The target was a bacterial S-adenosylmethionine decarboxylase.

Target sequence: MARRWRHDSAGPMTFGMELILDLGGCAPEGISDAEVIRGYARELVKLIEMKPFGEPIIEHFGHDDPVTSGYTLVQLIETSSIVGHFSEKLGRAYLNIFSCRRFDSELALRFSADWFGSDEIRQTLIIR

Starting nanobody, numbered sequentially along the chain: EVQLVESGGGLVQAGGSLRLSCVASGINISSFGWAWYRQPPGNERDWVATITRRFAFYADSVKGRFTVSRDNAKNTLYLQMNSLEPEDTATYYCWDPRRDIWGQGTLVTVSS

A model of the two together, with the target as the first chain:
């Protein structure tokens, strides 16, 4: 039975929500390219109806450890943040989408996985 | 230099169809996400559709009527618009989120 949103109507005690995504099998050309990651951040913010606060911060580091070597994304939004860590060696992306406003977490998951070409998804949704 | 050029807009009666094109140069359209937006007269730009690697995502207002696709050999993004309604009247833009670049737009007018 498809129903309207429930947690906004259920409890004024919740602060917000956080979607945690572990994406495996990512396309190497996606997670190793700062412009691709920047585009992801720009489009995700629009799709989940958030307002960015400043430009995305994207840095590449961790070169001493192949597992941790890769890009880090931090996009502030007016209601919290989107953070991503990308392991080029493992072909994986680790994403935290946190907002004190409701967003469509299923849309965020499907968009994120397909953007990076992932075929292995682990997710955790936390109501805060 | 990256350029996006939309075409295919025009005047069409309600219930009709149009196919918009966005030809890209200086960038490869074949990977990752590309989007169509529209700006109705006197309003903000609204999201219409996004195509990623394998899937397409649509605004609720156009689901079932619009289809986004691409032709990698021609470096062109398409928007097929069917069952057009007067509310679809807008200037349609393609958008490259990686470079934050917009085309100049193509006007679609749907008359009742």
């Amino acid at each position: 039975m498809a129903r309207r949103w429930r947690h906004d109507s259920a409890g004024p005690m919740t602060f917000g929500m956080e979607l945690i995504l572990d994406l495996g099998g990512c396309a190497p050309e996606g997670i190793s390219d700062a412009e691709v990651i920047r585009g992801y951040a720009r489009e995700l913010v629009k799709l989940i109806e958030m307002k960015p606060f400043g430009e995305p911060i994207i840095e590449h580091f961790g070169h001493d450890d192949p597992v941790t070597s890769g890009y880090t994304l931090v996009q502030l939004i007016e209601t919290s943040s989107i953070v991503g860590h990308f392991s080029e060696k493992l072909g994986r992306a680790y994403l935290n989408i946190f907002s004190c406003r409701r967003f469509d977490s299923e849309l965020a998951l499907r968009f994120s996985a397909d953007w990076f070409g992932s075929d292995e998804i682990r997710q955790t949704l936390i109501i805060r | 230099e990256v350029q996006l050029v939309e075409s295919g807009g025009g005047l069409v009666q309600a219930g009709g169809s149009l196919r918009l094109s966005c030809v890209a140069s200086g960038i490869n359209i074949s990977s990752f996400g590309w989007a169509w937006y529209r700006q109705p007269p006197g309003n903000e730009r609204d999201w219409v559709a996004t195509i990623t690697r394998r899937f397409a995502f649509y605004a609720d207002s156009v689901k079932g009527r619009f289809t986004v696709s691409r032709d990698n050999a021609k470096n062109t993004l398409y928007l097929q618009m069917n069952s057009l309604e007067p509310e679809d009247t807008a200037t349609y833009y393609c958008w490259d989120p990686r470079r934050d670049i917009w085309g100049q737009g193509t006007l679609v007018t749907v008359s009742s």

All structures and effects reported here came from computed predictions of the interface, not from measurement.

The first mutant, R98F/D100E, altered the binder's CDR3. Arg98 had rested against the target's Glu35 and Val36 and hydrogen-bonded through its backbone to Arg42, which Asp100 also touched. The mutant underperformed the parent badly in silico, and no reliable binding mode emerged. Losing a positive charge beside Glu35 was a plausible cause, but this pair could not separate the two changes.

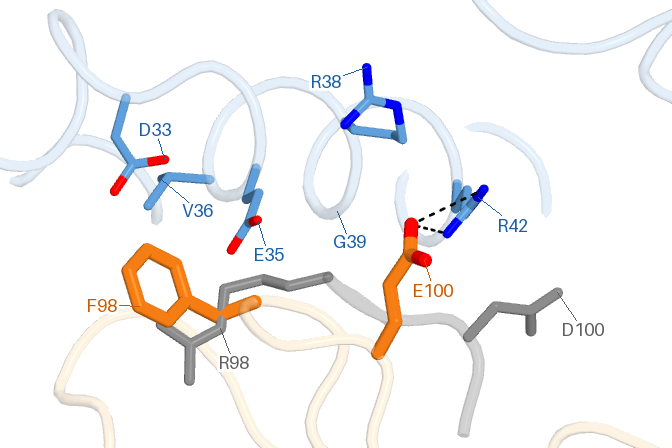
R98F/D100E near the target's Glu35, Val36 and Arg42, with old side chains in gray, new ones in orange and target residues in blue. In every panel, a dashed line is a polar contact in that particular model; only those that persist from model to model count as bonds in the text.

F55H/F57D replaced two aromatic residues in CDR2. Phe55 had lain against the target's Asp114 and made a backbone hydrogen bond to it, while Phe57 covered Leu107, Arg110 and Phe111. In silico the pair fell far below the parent, with no trustworthy placement. A carboxylate probably suited the largely nonpolar patch under position 57 poorly, though His55 may have contributed.

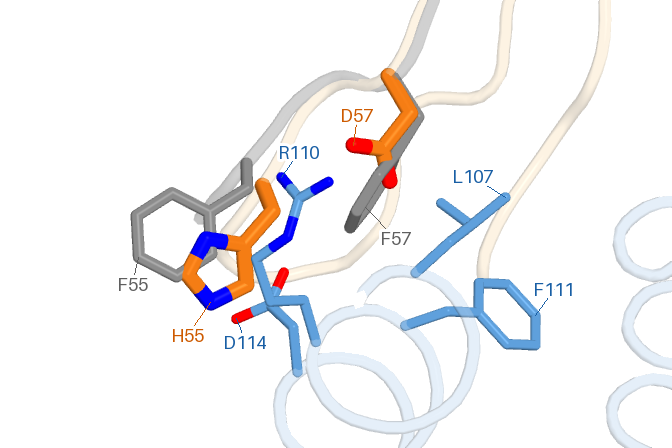
F55H/F57D laid onto the parent's pose, beside the target's Leu107, Arg110, Phe111 and Asp114.

F32K put a lysine in CDR1, where the phenyl ring had contacted the target's Glu29, Gly30, Val36 and Trp115. It underperformed by a wide margin, leaving the modelled complex uncertain. Although lysine could in principle pair with Glu29, nonpolar contact with Val36 and Trp115 seemed to matter more.

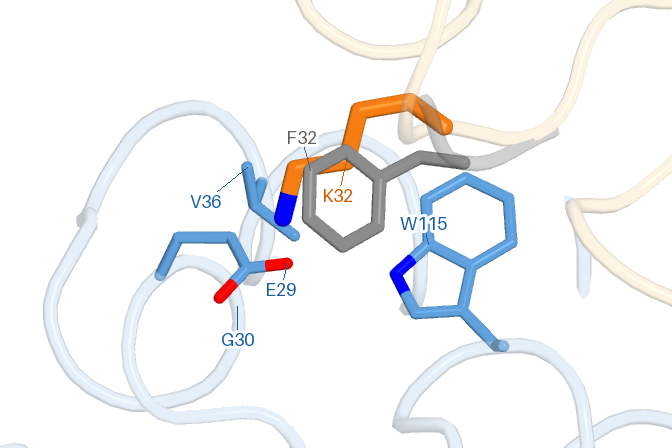
F32K laid onto the parent's pose, among the target's Glu29, Gly30, Val36 and Trp115.

F57L exchanged the ring over the target's Leu107, Arg110 and Phe111 for a smaller, branched side chain. The result was a steep drop in silico and no dependable pose. Hydrophobicity alone was apparently insufficient here, and the patch may need the reach and flat face of an aromatic ring.

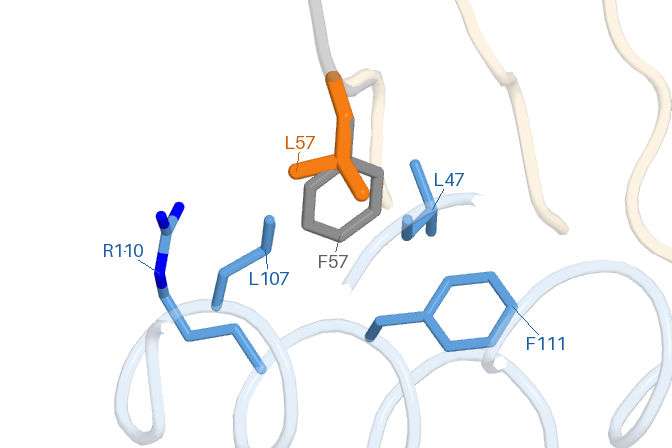
F57L laid onto the parent's pose, facing the target's Leu47, Leu107, Arg110 and Phe111.

R98E reversed the charge of the CDR3 residue that had touched the target's Glu35, Val36 and Arg42. This mutant underperformed the parent. The nanobody was modelled in a different pose, with Glu98 forming salt bridges to the target's Arg92 and Arg122. Repulsion from Glu35 may have disfavored the original arrangement, and the new ion pairs did not appear to compensate.

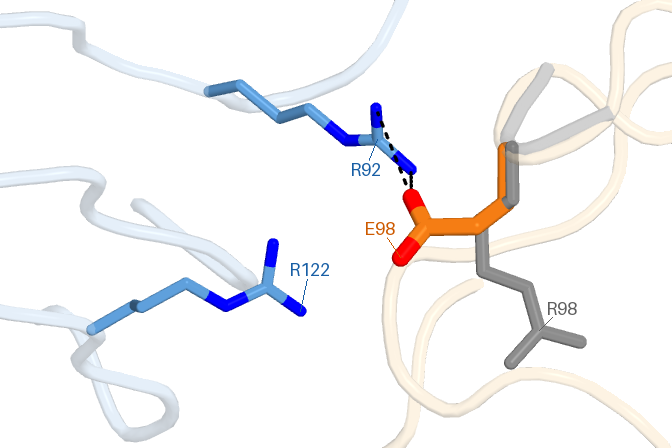
R98E with the target's Arg92 and Arg122, the parent laid onto the mutant's pose.

In P97F, the CDR3 residue changed had sat against the target's Gly39 and Trp115, with a backbone hydrogen bond to Arg42. The mutant substantially underperformed and could not be placed with confidence. Proline restricts the backbone and fits compactly against a helix, so phenylalanine may have both loosened the loop and crowded the surface at Gly39.

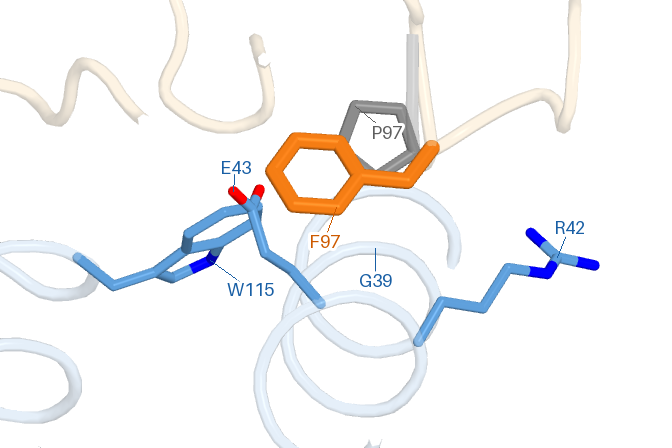
P97F laid onto the parent's pose, near the target's Gly39, Arg42, Glu43 and Trp115.

A35M lengthened a CDR1 side chain that had only grazed the target's Glu43. It came out far behind the parent in silico, without a credible pose. So slight an original contact explained little, although there may simply have been no room for methionine.

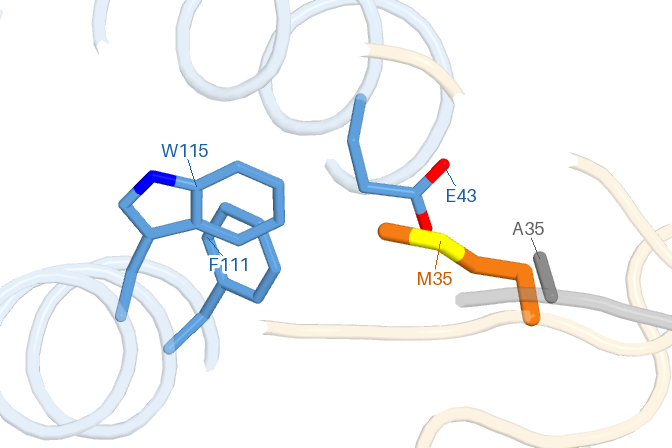
A35M beside the target's Glu43, Phe111 and Trp115.

T52E changed a CDR2 threonine that had nestled against the target's Phe111 and Asp114 and hydrogen-bonded to the latter. The mutant underperformed severely, and its position on the target was unresolved. Glutamate would replace a small hydrogen-bond donor with a longer, negative group next to Asp114, probably a mismatch in both size and charge.

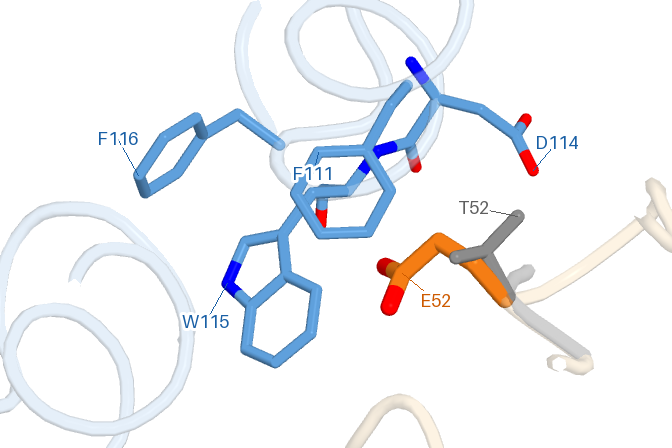
T52E laid onto the parent's pose, near the target's Phe111, Asp114 and Trp115.

G33S/R99N involved two residues with only marginal contacts: Gly33 of CDR1 with the target's Glu43 and Trp115, and Arg99 of CDR3 with Glu35 and Arg42. The pair fared much worse than the parent in silico and gave no convincing complex. The contacts did not account for this, though either residue could have been supporting the shape of its loop.

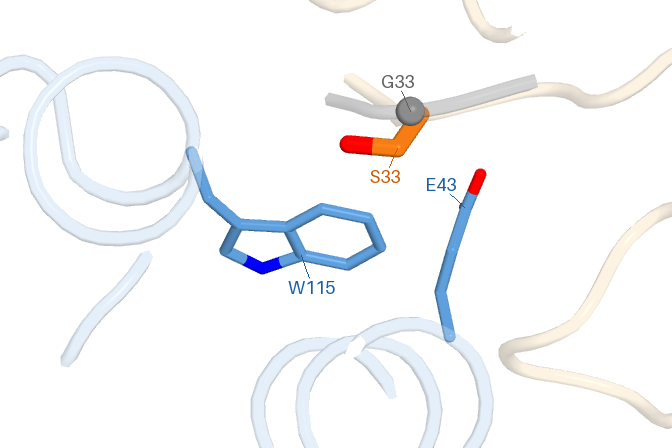
G33S laid onto the parent's pose, next to the target's Glu43 and Trp115.

F32T/R54Y removed the CDR1 ring lying on the target's Glu29, Gly30, Val36 and Trp115. It also replaced Arg54 of CDR2, which had formed a salt bridge and a backbone hydrogen bond with Asp114 and bonded to the backbone of Ser118. This mutant underperformed heavily, with no reliable pose. The result agreed with F32K in suggesting a need for the ring, but Tyr54 could have shared responsibility.

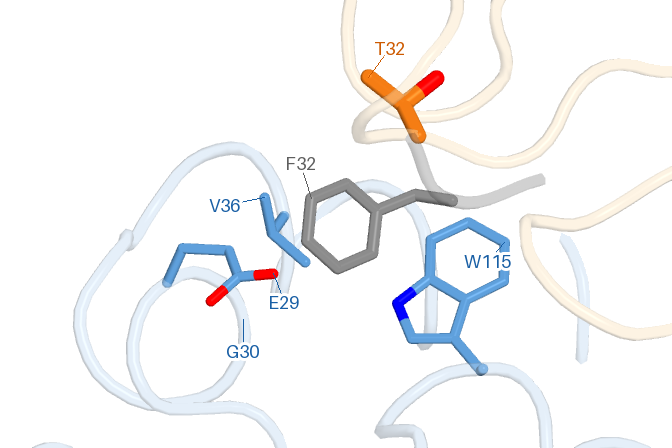
F32T laid onto the parent's pose, among the target's Glu29, Gly30, Val36 and Trp115.

D100E, taken alone, added a methylene to the CDR3 aspartate that had leaned on the target's Arg42. It outperformed the parent in silico. Glu100 kept that contact and gained a salt bridge to Arg42, probably through its longer reach, despite lying near the target's like-charged Glu55. Elsewhere, framework Tyr37 gained a hydrogen bond to Glu43, framework Trp47 met Lys46, and Thr52 met Trp115. The binder's Arg53 lost its salt bridge to Glu29, and its Trp95 stopped packing against Arg42 and Glu43. In hindsight, R98F was the likely liability in the first mutant. D100E was carried forward as the new parent.

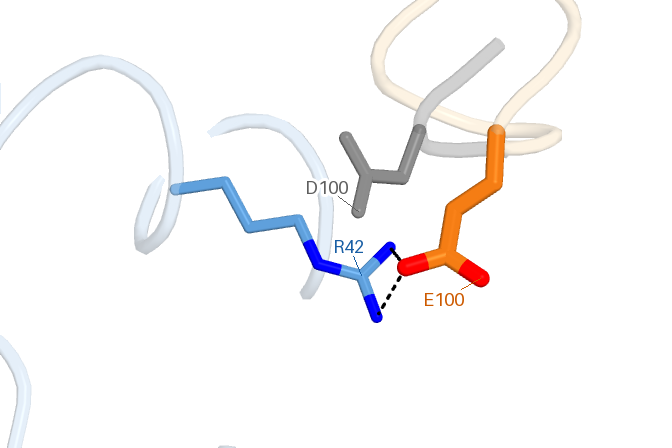
D100E beside the target's Arg42.

R98S shortened the CDR3 side chain that still lay along the target's Glu35 and Val36. The mutant dropped far below the new parent in silico and had no well-defined pose. Serine offers neither arginine's long aliphatic stem nor its positive charge, and either loss could have mattered beside this pair of residues.

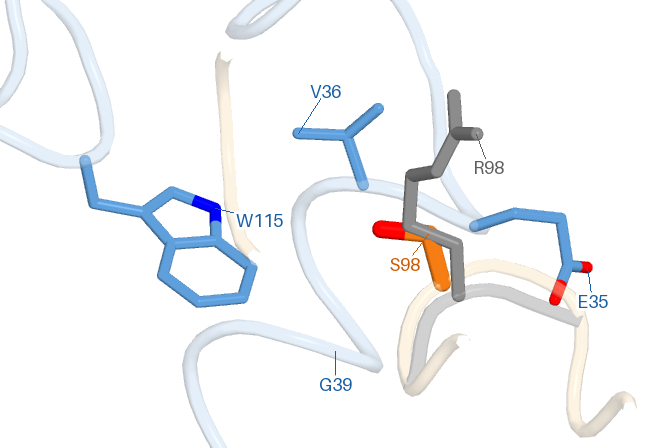
R98S near the target's Glu35, Val36, Gly39 and Trp115.

G33R/R53T added an arginine to CDR1 and removed one from CDR2. Gly33 had just brushed the target's Trp115, whereas Arg53 had contacted Asp114 and Gly117 and made backbone-mediated hydrogen bonds with Asp114. The mutant greatly underperformed. In an altered pose, Arg33 touched the target's Ala27 and bonded to the backbone of Gly25, while Thr53 hydrogen-bonded to Asp114. Added bulk at 33, lost reach at 53, or both may have displaced the binder.

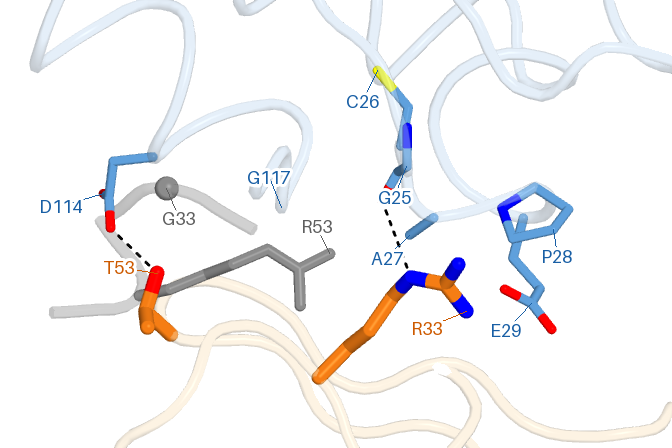
G33R/R53T with the target's Gly25, Ala27, Asp114 and Gly117.

R54K/F55L changed neighbors in CDR2 that each made a backbone hydrogen bond to the target's Asp114. Arg54 also had a salt bridge to it, and Phe55 lay against Arg110 and Asp114. In silico, this pair outperformed the parent. Both backbone bonds survived and Leu55 still rested on Asp114, but the salt bridge from 54 and the contact with Arg110 disappeared. The binder's Arg53 regained its salt bridge to Glu29. Slimmer side chains may have let the loop settle better, though neither change could be credited alone. Both joined D100E in the parent.

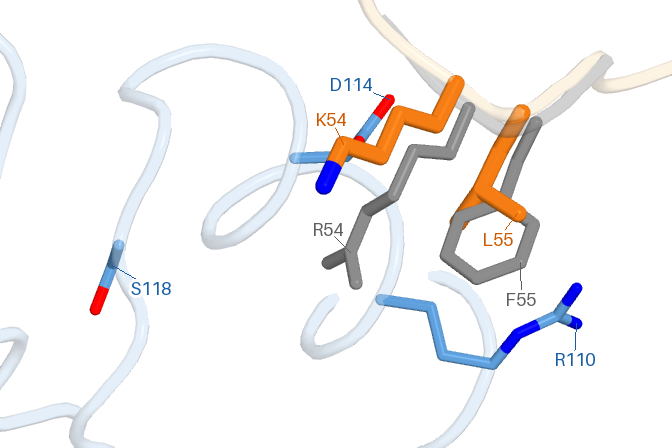
R54K/F55L near the target's Arg110, Asp114 and Ser118.

G33P/R98P introduced prolines at the CDR1 glycine skimming the target's Trp115 and at the CDR3 arginine against Glu35 and Val36. It underperformed the parent. Pro98 retained both contacts, and Pro33 and the existing Pro97 now pressed on Trp115. However, the binder's Tyr37 lost contact with Lys46, Thr50 stopped packing against Glu43, and Trp95 lost a hydrogen bond to Glu43. The stiffer loops may have shifted the binder on that helix, and the missing charge at 98 could also have counted.

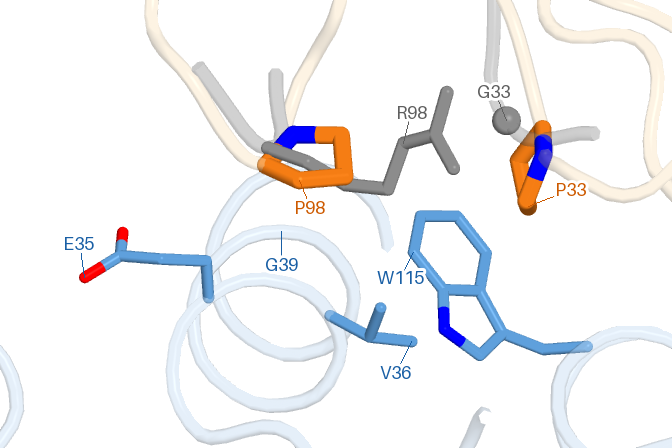
G33P/R98P near the target's Glu35, Val36, Gly39 and Trp115.

L55N/P97D made two nonpolar positions polar. Leu55 of CDR2 had touched the target's Asp114 and Pro97 of CDR3 had touched Glu43, with backbone hydrogen bonds to Asp114 and Arg42 respectively. The mutant underperformed sharply in silico, yielding no dependable complex. Asp97 would put a negative charge beside Glu43 and, like Phe97, remove proline's constraint, although Asn55 could not be excluded as a cause.

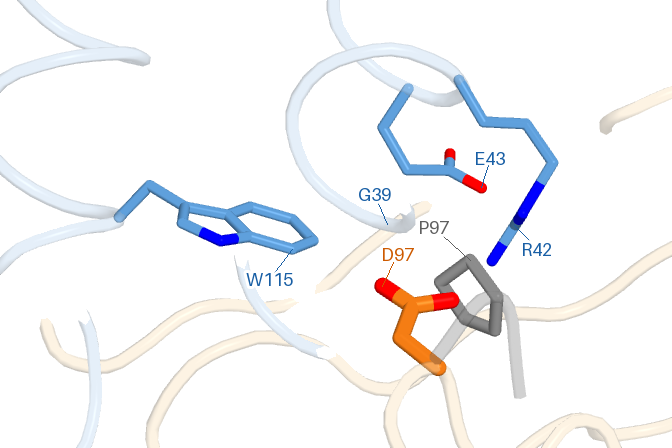
P97D near the target's Gly39, Arg42, Glu43 and Trp115.

The best design overall carried R54K/F55L/D100E. It far outperformed the starting nanobody in silico, and its interface was predicted with confidence.

Final sequence: EVQLVESGGGLVQAGGSLRLSCVASGINISSFGWAWYRQPPGNERDWVATITRKLAFYADSVKGRFTVSRDNAKNTLYLQMNSLEPEDTATYYCWDPRREIWGQGTLVTVSS

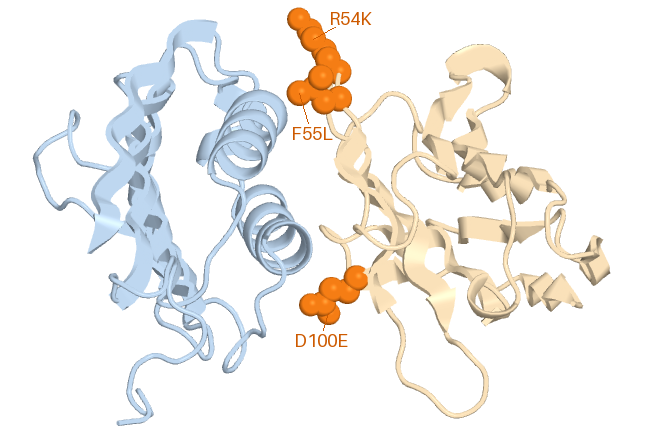
The whole final complex, with the target in pale blue, the binder in pale orange and the side chains that differ from the start as orange spheres.

On this target, the predictions favored aromatic cover for two helical patches: the binder's Phe32 on Val36 and Trp115, and its Phe57 on Leu47, Leu107, Arg110 and Phe111. They also favored a CDR2 that held the target's Asp114 through a small hydroxyl side chain at 52 and the backbone of 53 to 55, with Arg53 reaching Glu29. Lysine at 54 with leucine at 55 was preferred to the original pair.

Along the target's helix from Glu35 to Leu47, the favored binder had a long, positive Arg98 by Glu35 and Val36, a compact Pro97, and an acid at 100 long enough to pair with Arg42. Its Tyr37, Thr50 and Trp95 hydrogen-bonded to Glu43, and its Trp47 covered Lys46 and Leu47.

The predictions argued against giving up either phenyl ring at 32 or 57, replacing Pro97 or Arg98, putting an acid at 52, or adding bulk at 35. Every mutant that replaced Gly33 also underperformed, though always alongside another change. The predicted gains came from conservative changes that kept the charge or nonpolar character of each position.